How does a small helical protein grip a surface that mixes charge with grease? This site on archease sets acidic and basic side chains among nonpolar and aromatic ones, so a binder has to cover the oily parts without stranding the charges.

The target sequence is: MQTEESTRGRAGYRFLDHTADVYVEARGASLEEAFEYAALATMEVMTDTGKVAPAIERSIEIEAEDRGSLLYKWLEELIAEFDISGVVYSRFHVTGIEEAEGTLRLKAVAAGEELDPERHDQRTGVKAVTYHMMEVEEQGDGYTLRFVLDV

The starting binder, a 93-residue miniprotein, is: SMSIEELARHIARLIFKLLQEIIDEGEGLSLEEVIEIYIFYKHRGDIYIRFMEKALEEIGMDPEEARELYERAVEIYNEIVEEKYEELLEAAQ

The predicted pose of the binder on its target:
């Protein structure tokens, strides 16, 4: 039996209980990794990301004044792109989150494809991410993000 | 043919209209909810206008004209959003 799983600082995501919206908790050993799982969870609300081929790549750069605003802009960029172009992503690599002079900069590469109703699940549309109940927590062994998606 | 100013105004108004259909303003908004709506309009609108600029360049619009259009559309759009924000603030009081 595989018992190598650790509960502390474990990277990943899970959905939390909420009545009308989707409440997400994403974790990573680094802030970059936590942001990757936040993005993946957001896509997972809309479709089964396991069926999304990493065919189209996009470079993404986001700037914000704090970690909460950075998370908001990161997720909003992805949600808005899906609304505009129908592209959904299944792979995320956040190459860095750097702080300089009171500004945070995120650089990432995302890979996915245009959603195709013949091949992909059409679950729930995400309208927006909200600041309501948003948390960015740093522990000794990693980072935890919590946020609400309006569906 | 439409001037940059005229096109920018049409783009700004169209994007605001589209975003109004996404957001549910509701009734009896708290100040926190009004601020969240304002933030949504500001950020999502900028993203939409950026994607439109990129799309125009891809179909052959001169990059300098596309940038001028983007900048003017953002200015007009932000004026519309500021007016909406003032309206929501008054309703929340």
């Amino acid at each position: 039996m595989q018992t190598e799983e650790s509960t502390r600082g474990r990277a990943g995501y899970r959905f939390l209980d909420h009545t009308a919206d989707v409440y997400v908790e994403a974790r990573g050993a680094s802030l970059e990794e936590a942001f990757e799982y936040a993005a993946l969870a957001t896509m997972e609300v809309m479709t089964d990301t396991g069926k999304v081929a990493p065919a189209i790549e996009r470079s993404i750069e986001i700037e914000a004044e704090d970690r909460g605003s950075l998370l908001y802009k990161w997720l909003e960029e992805l949600i808005a792109e899906f609304d505009i172009s129908g592209v959904v992503y299944s792979r995320f690599h956040v190459t860095g989150i750097e702080e300089a002079e009171g500004t945070l900069r995120l650089k990432a590469v995302a890979a996915g494809e245009e959603l195709d109703p013949e091949r992909h699940d059409q679950r729930t549309g995400v309208k927006a991410v909200t600041y309501h109940m948003m948390e960015v927590e740093e522990q000794g062994d990693g980072y935890t993000l919590r946020f609400v998606l309006d569906v | 043919s439409m001037s940059i100013e005229e096109l920018a105004r049409h783009i700004a108004r169209l994007i605001f209209k589209l975003l109004q259909e996404i957001i549910d303003e509701g009734e009896g908004l708290s100040l926190e909810e009004v601020i969240e709506i304002y933030i949504f309009y500001k950020h999502r609108g900028d993203i939409y206008i950026r994607f439109m600029e990129k799309a125009l360049e891809e179909i052959g619009m001169d990059p300098e004209e596309a940038r001028e259009l983007y900048e003017r559309a953002v200015e007009i759009y932000n004026e519309i959003v500021e007016e909406k924000y003032e309206e929501l603030l008054e309703a929340a009081q």

All structures here are models, and every effect on binding is a computed estimate that no experiment has tested. Mutations are always in the binder, and each variant is compared with the parent sequence, the best design up to that point.

## A hydroxyl and two aliphatic swaps

Does the binder hold the target any differently with F51Y+I80V+V81I? Yes, it is predicted to hold on better, and this becomes the parent sequence. F51, on the binder's second helix, lies against target E81 and I84; tyrosine keeps the I84 contact and hydrogen-bonds to target R58. Binder positions 80 and 81, on the third helix, make no lasting target contact before or after.

Elsewhere, binder L7 and H10 now reach target I84, and H10 bonds to the backbone of target D83. Binder I22 leaves target K127, and binder K54 no longer sits near the like-charged target R58. No single mutation can take the credit.

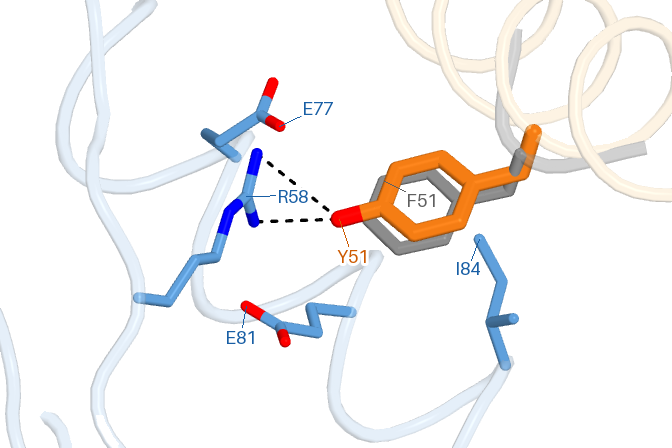
F51Y beside target R58, E77, E81 and I84, with the old side chain gray, the new one orange and target residues blue. Each close-up shows one of several predicted models, with close polar atoms joined by dashes; the text goes by what most predictions agree on, which may be fewer bonds.

## Tryptophan at 44

Does R44W leave binding intact? No, it is predicted to impair it severely. Binder R44, on the second helix, forms salt bridges with target E76 and D83, rests on A80 and hydrogen-bonds to the K127 backbone. With tryptophan, the model finds no convincing placement for the binder. A bulky, neutral ring presumably cannot replace a cation that spans two acids.

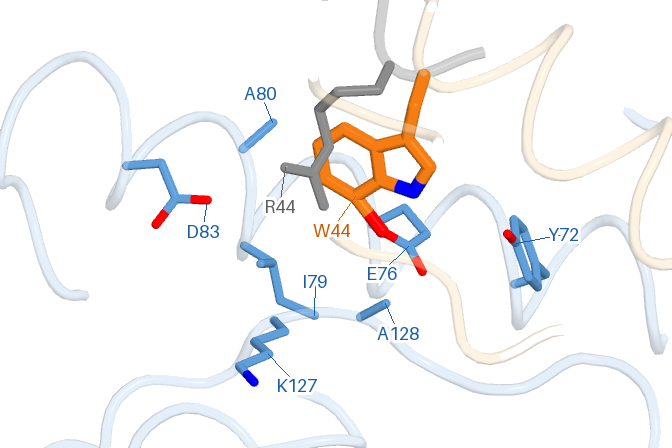
R44W among target E76, A80, D83 and K127.

## Asparagine at 43, with two reversions

Which way does affinity move with H43N+Y51F+V80I? Steeply downward in the prediction, with no reliable bound arrangement. Binder H43 lies against target Y72, K73 and E76, a patch the smaller asparagine may cover poorly. Y51F also removes the hydroxyl that bonds to target R58, while V80I lies away from the interface. Their effects cannot be separated here.

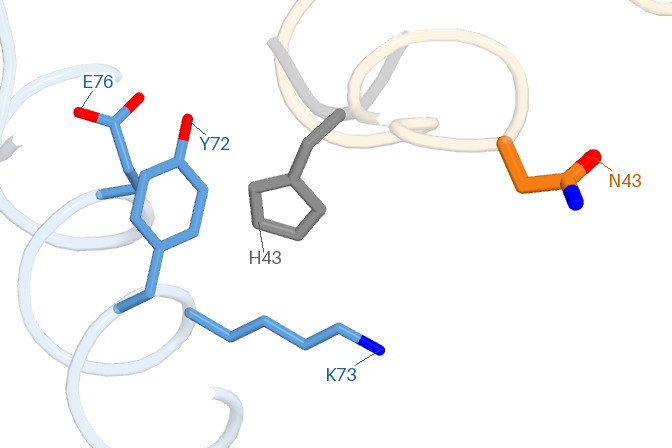
H43N overlaid on the parent pose, near target Y72, K73 and E76.

## Threonine at 50

Will the target be bound less tightly after R50T? Yes, much less tightly, according to the model. Binder R50 forms a salt bridge with target E77, though it also sits near the positive target R58. The short threonine makes no sustained contact, which suggests that the salt bridge is worth more than the repulsion costs.

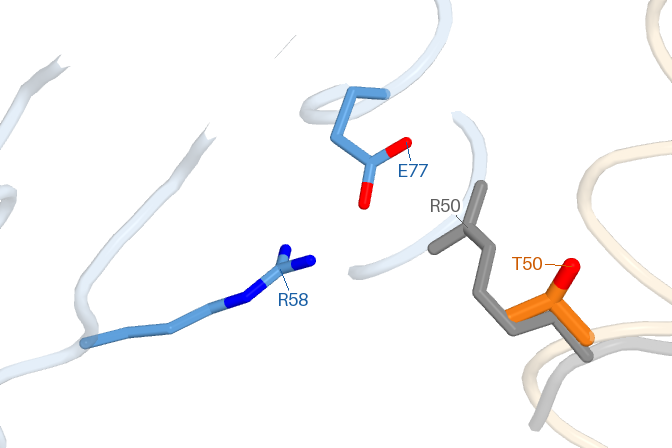
R50T near target R58 and E77.

## Three positions along the second helix

If we swap in H43E+I47M+Y51R, does the hold change? Yes, the binder is predicted to lose its hold badly, and its position becomes uncertain. Glutamate at 43 would face target E76, and arginine at 51 would approach target R58, both like-charge pairings. Methionine replaces the branched I47 that lies on target E76 and A80. Any of these could contribute.

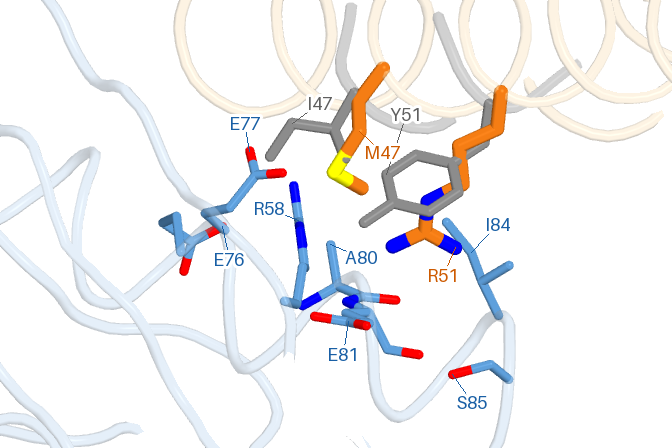
Y51R and I47M overlaid on the parent pose, near target R58, E76, E77, A80 and I84.

## Leucine at 47

Does binding survive I47L? No, the model shows a large loss and no dependable docking. Leucine is as large and as greasy as the isoleucine that meets target E76 and A80, but it branches one carbon farther out. The fit against the target helix therefore seems to depend on exact shape.

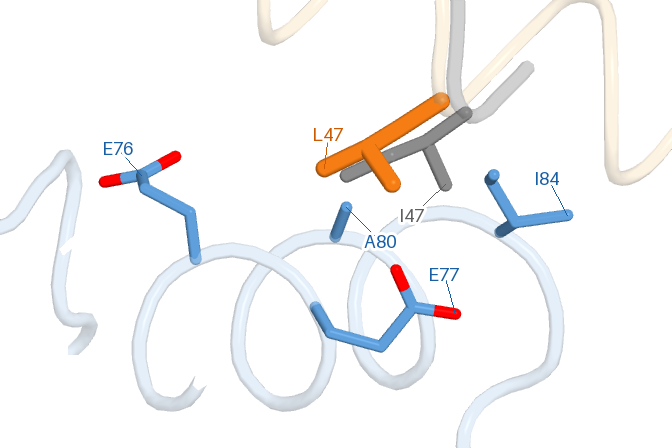
I47L facing target E76, E77, A80 and I84.

## Glutamine at 7

In which direction does L7Q move affinity? Upward, by prediction, and L7Q joins the parent sequence. On the binder's first helix, glutamine touches target I84 just as leucine does, while binder Y51 gains a hydrogen bond to target E77. A polar tip may suit this spot, but the local contacts do not explain the gain.

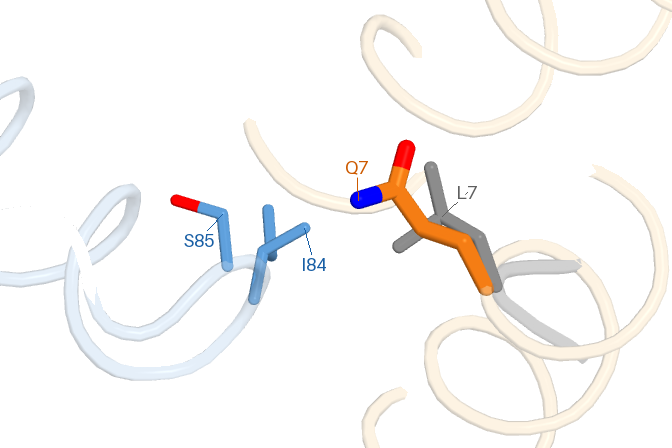
L7Q beside target I84 and S85.

## Changes at 39, 44 and 47

Is the target bound less tightly after I39L+R44I+I47T? Yes, predicted binding falls sharply, and no credible complex emerges. Binder I39 normally sits against target Y72 and Y131. Isoleucine at 44 cannot form salt bridges with target E76 and D83, and threonine at 47 offers target A80 less nonpolar surface. The result agrees with the single mutations at 44 and 47, but says little about 39.

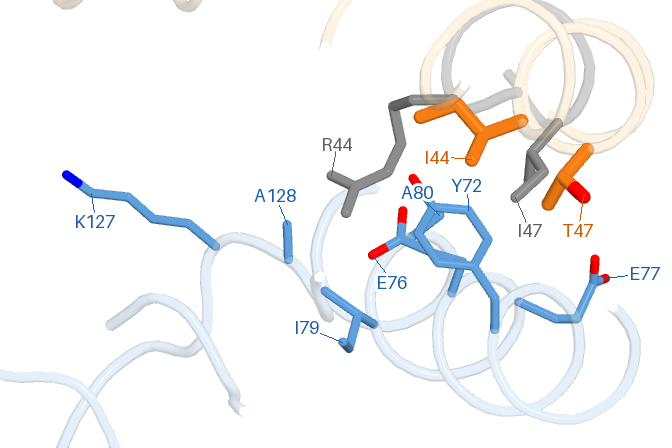
R44I and I47T overlaid on the parent pose, near target E76, A80 and K127.

## Phenylalanine at 51

Does the binder hold on any differently with Y51F alone? Not really; the predicted hold is about the same, and the parent sequence keeps tyrosine. The hydrogen bonds to target R58 and E77 disappear, but the ring lies against target R58, E81 and I84, and binder I47 now touches target E77. The hydroxyl appears dispensable, which casts suspicion on H43N in the earlier H43N+Y51F+V80I variant.

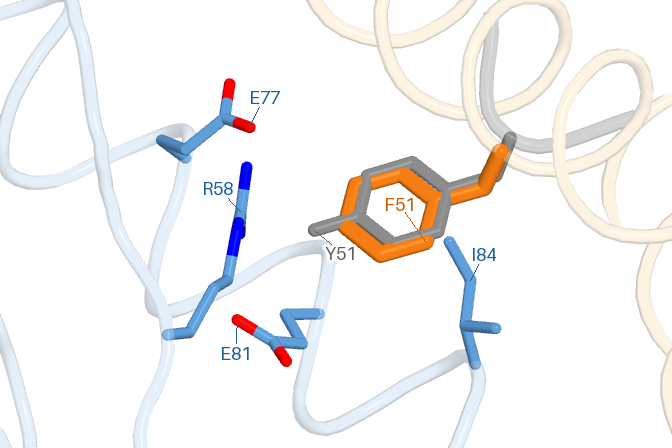
Y51F among target R58, E77, E81 and I84.

## Asparagine at 51

Does Y51N leave binding intact? No, it is expected to weaken it greatly. Asparagine still touches target I84 but loses tyrosine's contacts with target R58, E77 and E81, and binder E36 slips off target T130. Since phenylalanine is tolerated, the likely loss is the ring's reach and broad surface.

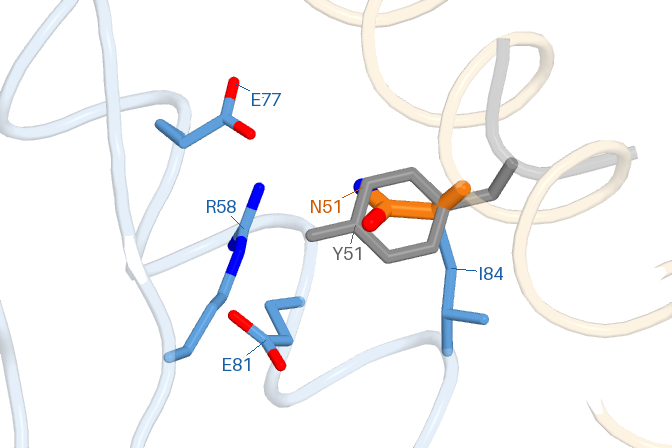
Y51N among target R58, E77, E81 and I84.

## Aspartate at 36

Where does affinity go with E36D? Nowhere much in the model, so the parent sequence stands. Binder E36, early in the second helix, rests on target T130 and hydrogen-bonds to the Y131 backbone. Aspartate, one carbon shorter, holds neither contact, so these interactions seem to contribute little.

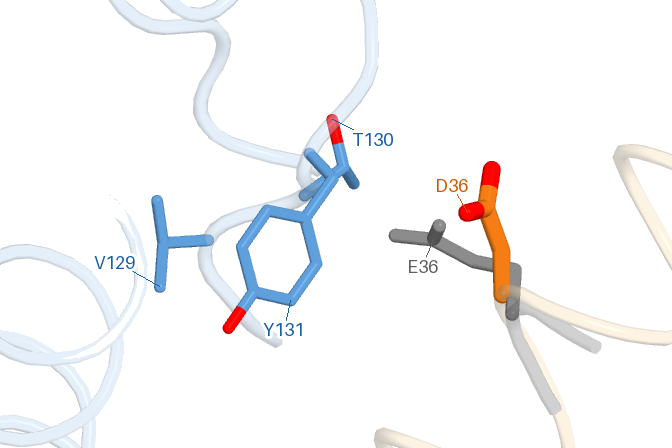
E36D next to target V129, T130 and Y131.

## Changes at 7, 49 and 63

Will Q7L+I49L+P63D loosen the grip on the target? No, it is predicted to be about equally tight, and the mutations are not kept. Leucine at 7 meets target I84 as glutamine does, and binder positions 49 and 63 have no regular target contact either way. Binder Y51 loses its bond to target E77, and binder E36 leaves target T130. Either the other two mutations offset the reversion, or glutamine's advantage depends on context.

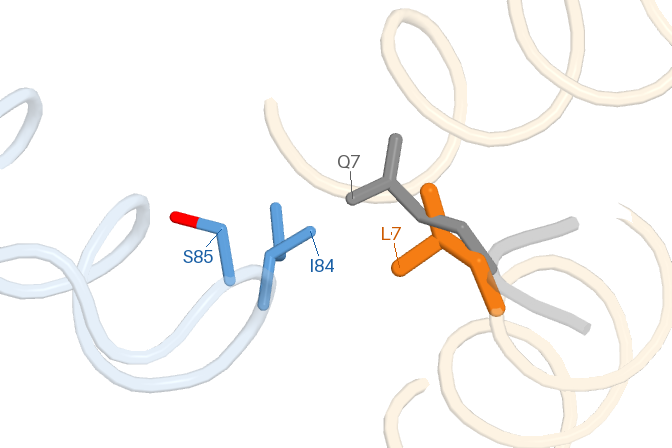
Q7L beside target I84 and S85.

## Changes at 11, 29 and 48

If we introduce I11L+L29V+Y48K, does the binder hold on differently? Yes, its computed hold is far weaker, with no settled position on the target. Binder Y48 covers target A80, D83 and I84 and hydrogen-bonds to D83. Lysine could pair with that acid but lacks the flat ring. I11L also reshapes a contact with target I84, and L29V alters a loop outside the interface, so the cause remains open.

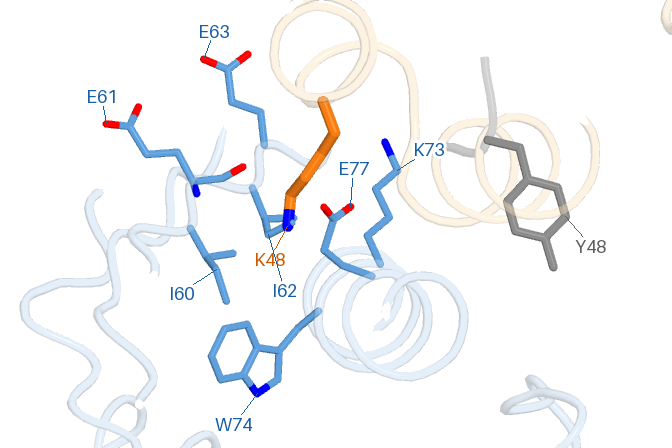
Y48K overlaid on the parent pose, with target E61, K73, W74 and E77 among the residues drawn.

## Basic side chains at 47, 48 and 50

Is binding preserved with I47R+Y48R+R50K? No, the prediction is much worse, and the binder has no trustworthy placement. Added positive charge might seem suited to an acidic helix, but binder I47 and Y48 cover target A80, and Y48 also covers target I84. Arginines probably serve that nonpolar patch poorly. Lysine at 50 keeps the charge that pairs with target E77, though its own effect is unknown.

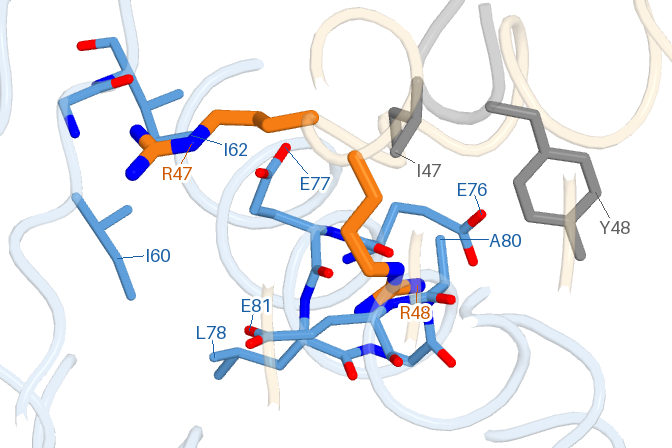
I47R and Y48R overlaid on the parent pose, near target E76, E77, A80 and E81.

## Two loop positions and isoleucine at 51

Which way does S1E+E27M+Y51I shift affinity? Far downward in the model, which cannot place the binder with confidence. Binder S1 only grazes target E114, where glutamate would bring a like charge, and binder E27 has no persistent target contact. Isoleucine at 51 removes the ring lying on target E81 and I84. That fits a need for an aromatic residue, without isolating it.

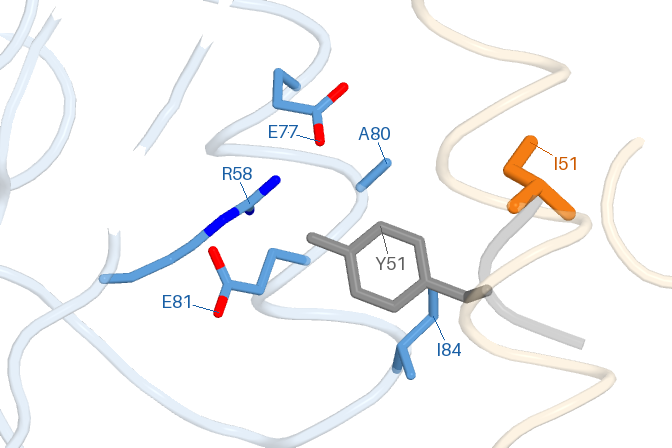
Y51I overlaid on the parent pose, near target R58, E77, E81 and I84.

## Isoleucine at 2

Will the target be held less tightly after M2I? Yes, far less tightly by prediction. Binder M2, in the N-terminal loop, just brushes target I84, and isoleucine makes no stable contact. So faint an interaction does not account for so large a drop.

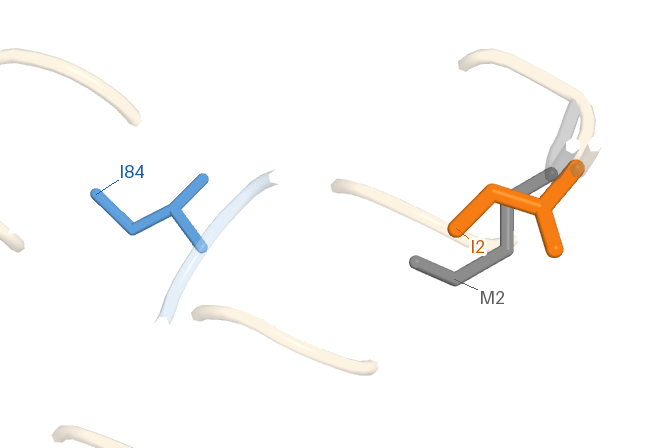
M2I near target I84.

## Changes at 32, 40 and 43

With E32H+F40V+H43R, does the binder's hold change? Yes, it is predicted to weaken drastically, leaving no well-defined complex. Binder E32 hardly reaches target H132, but F40 lies on target A128, and the smaller valine could leave a gap there. Arginine at 43 would put a long cation beside target K73, where histidine fits against target Y72, K73 and E76. The blame cannot be divided.

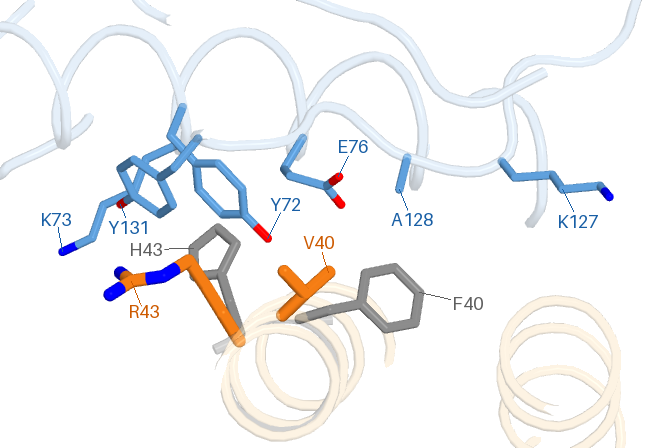
H43R and F40V near target Y72, K73, E76 and A128.

## What does this target want?

The best design carries L7Q+F51Y+I80V+V81I and is predicted to bind better than the start, with a confidently modeled interface.

Its sequence is: SMSIEEQARHIARLIFKLLQEIIDEGEGLSLEEVIEIYIFYKHRGDIYIRYMEKALEEIGMDPEEARELYERAVEIYNEVIEEKYEELLEAAQ

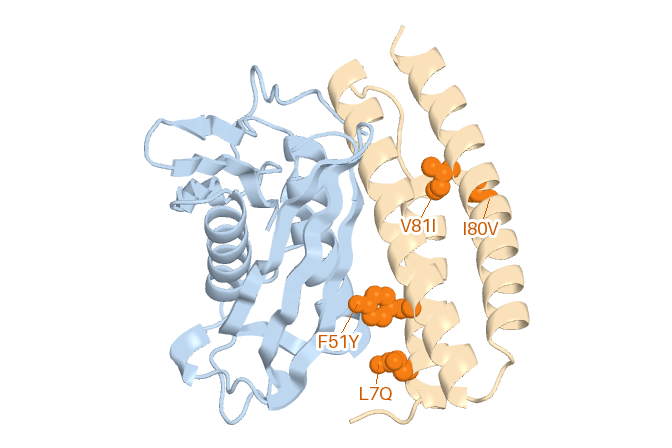
The whole final complex, with the target pale blue, the binder pale orange and side chains that differ from the start as orange spheres.

The predictions favor a binder whose second helix combines paired charges with close packing. Single mutations support arginine at 44 for target E76 and D83, arginine at 50 for target E77, isoleucine at 47 against target A80, and tyrosine or phenylalanine at 51 over target E81 and I84. Binder I39, F40, H43 and Y48 look worth keeping, though they change only in combinations.

On the first helix, binder Q7, H10, I11 and L14 gather around target I84, with glutamine tentatively preferred at 7. Position 36 accepts either acid, while M2 is best retained for reasons the contacts do not reveal. The models argue against removing the salt bridges, shrinking the ring at 51, crowding charge onto the nonpolar patch, or assuming that leucine can stand in for isoleucine at 47.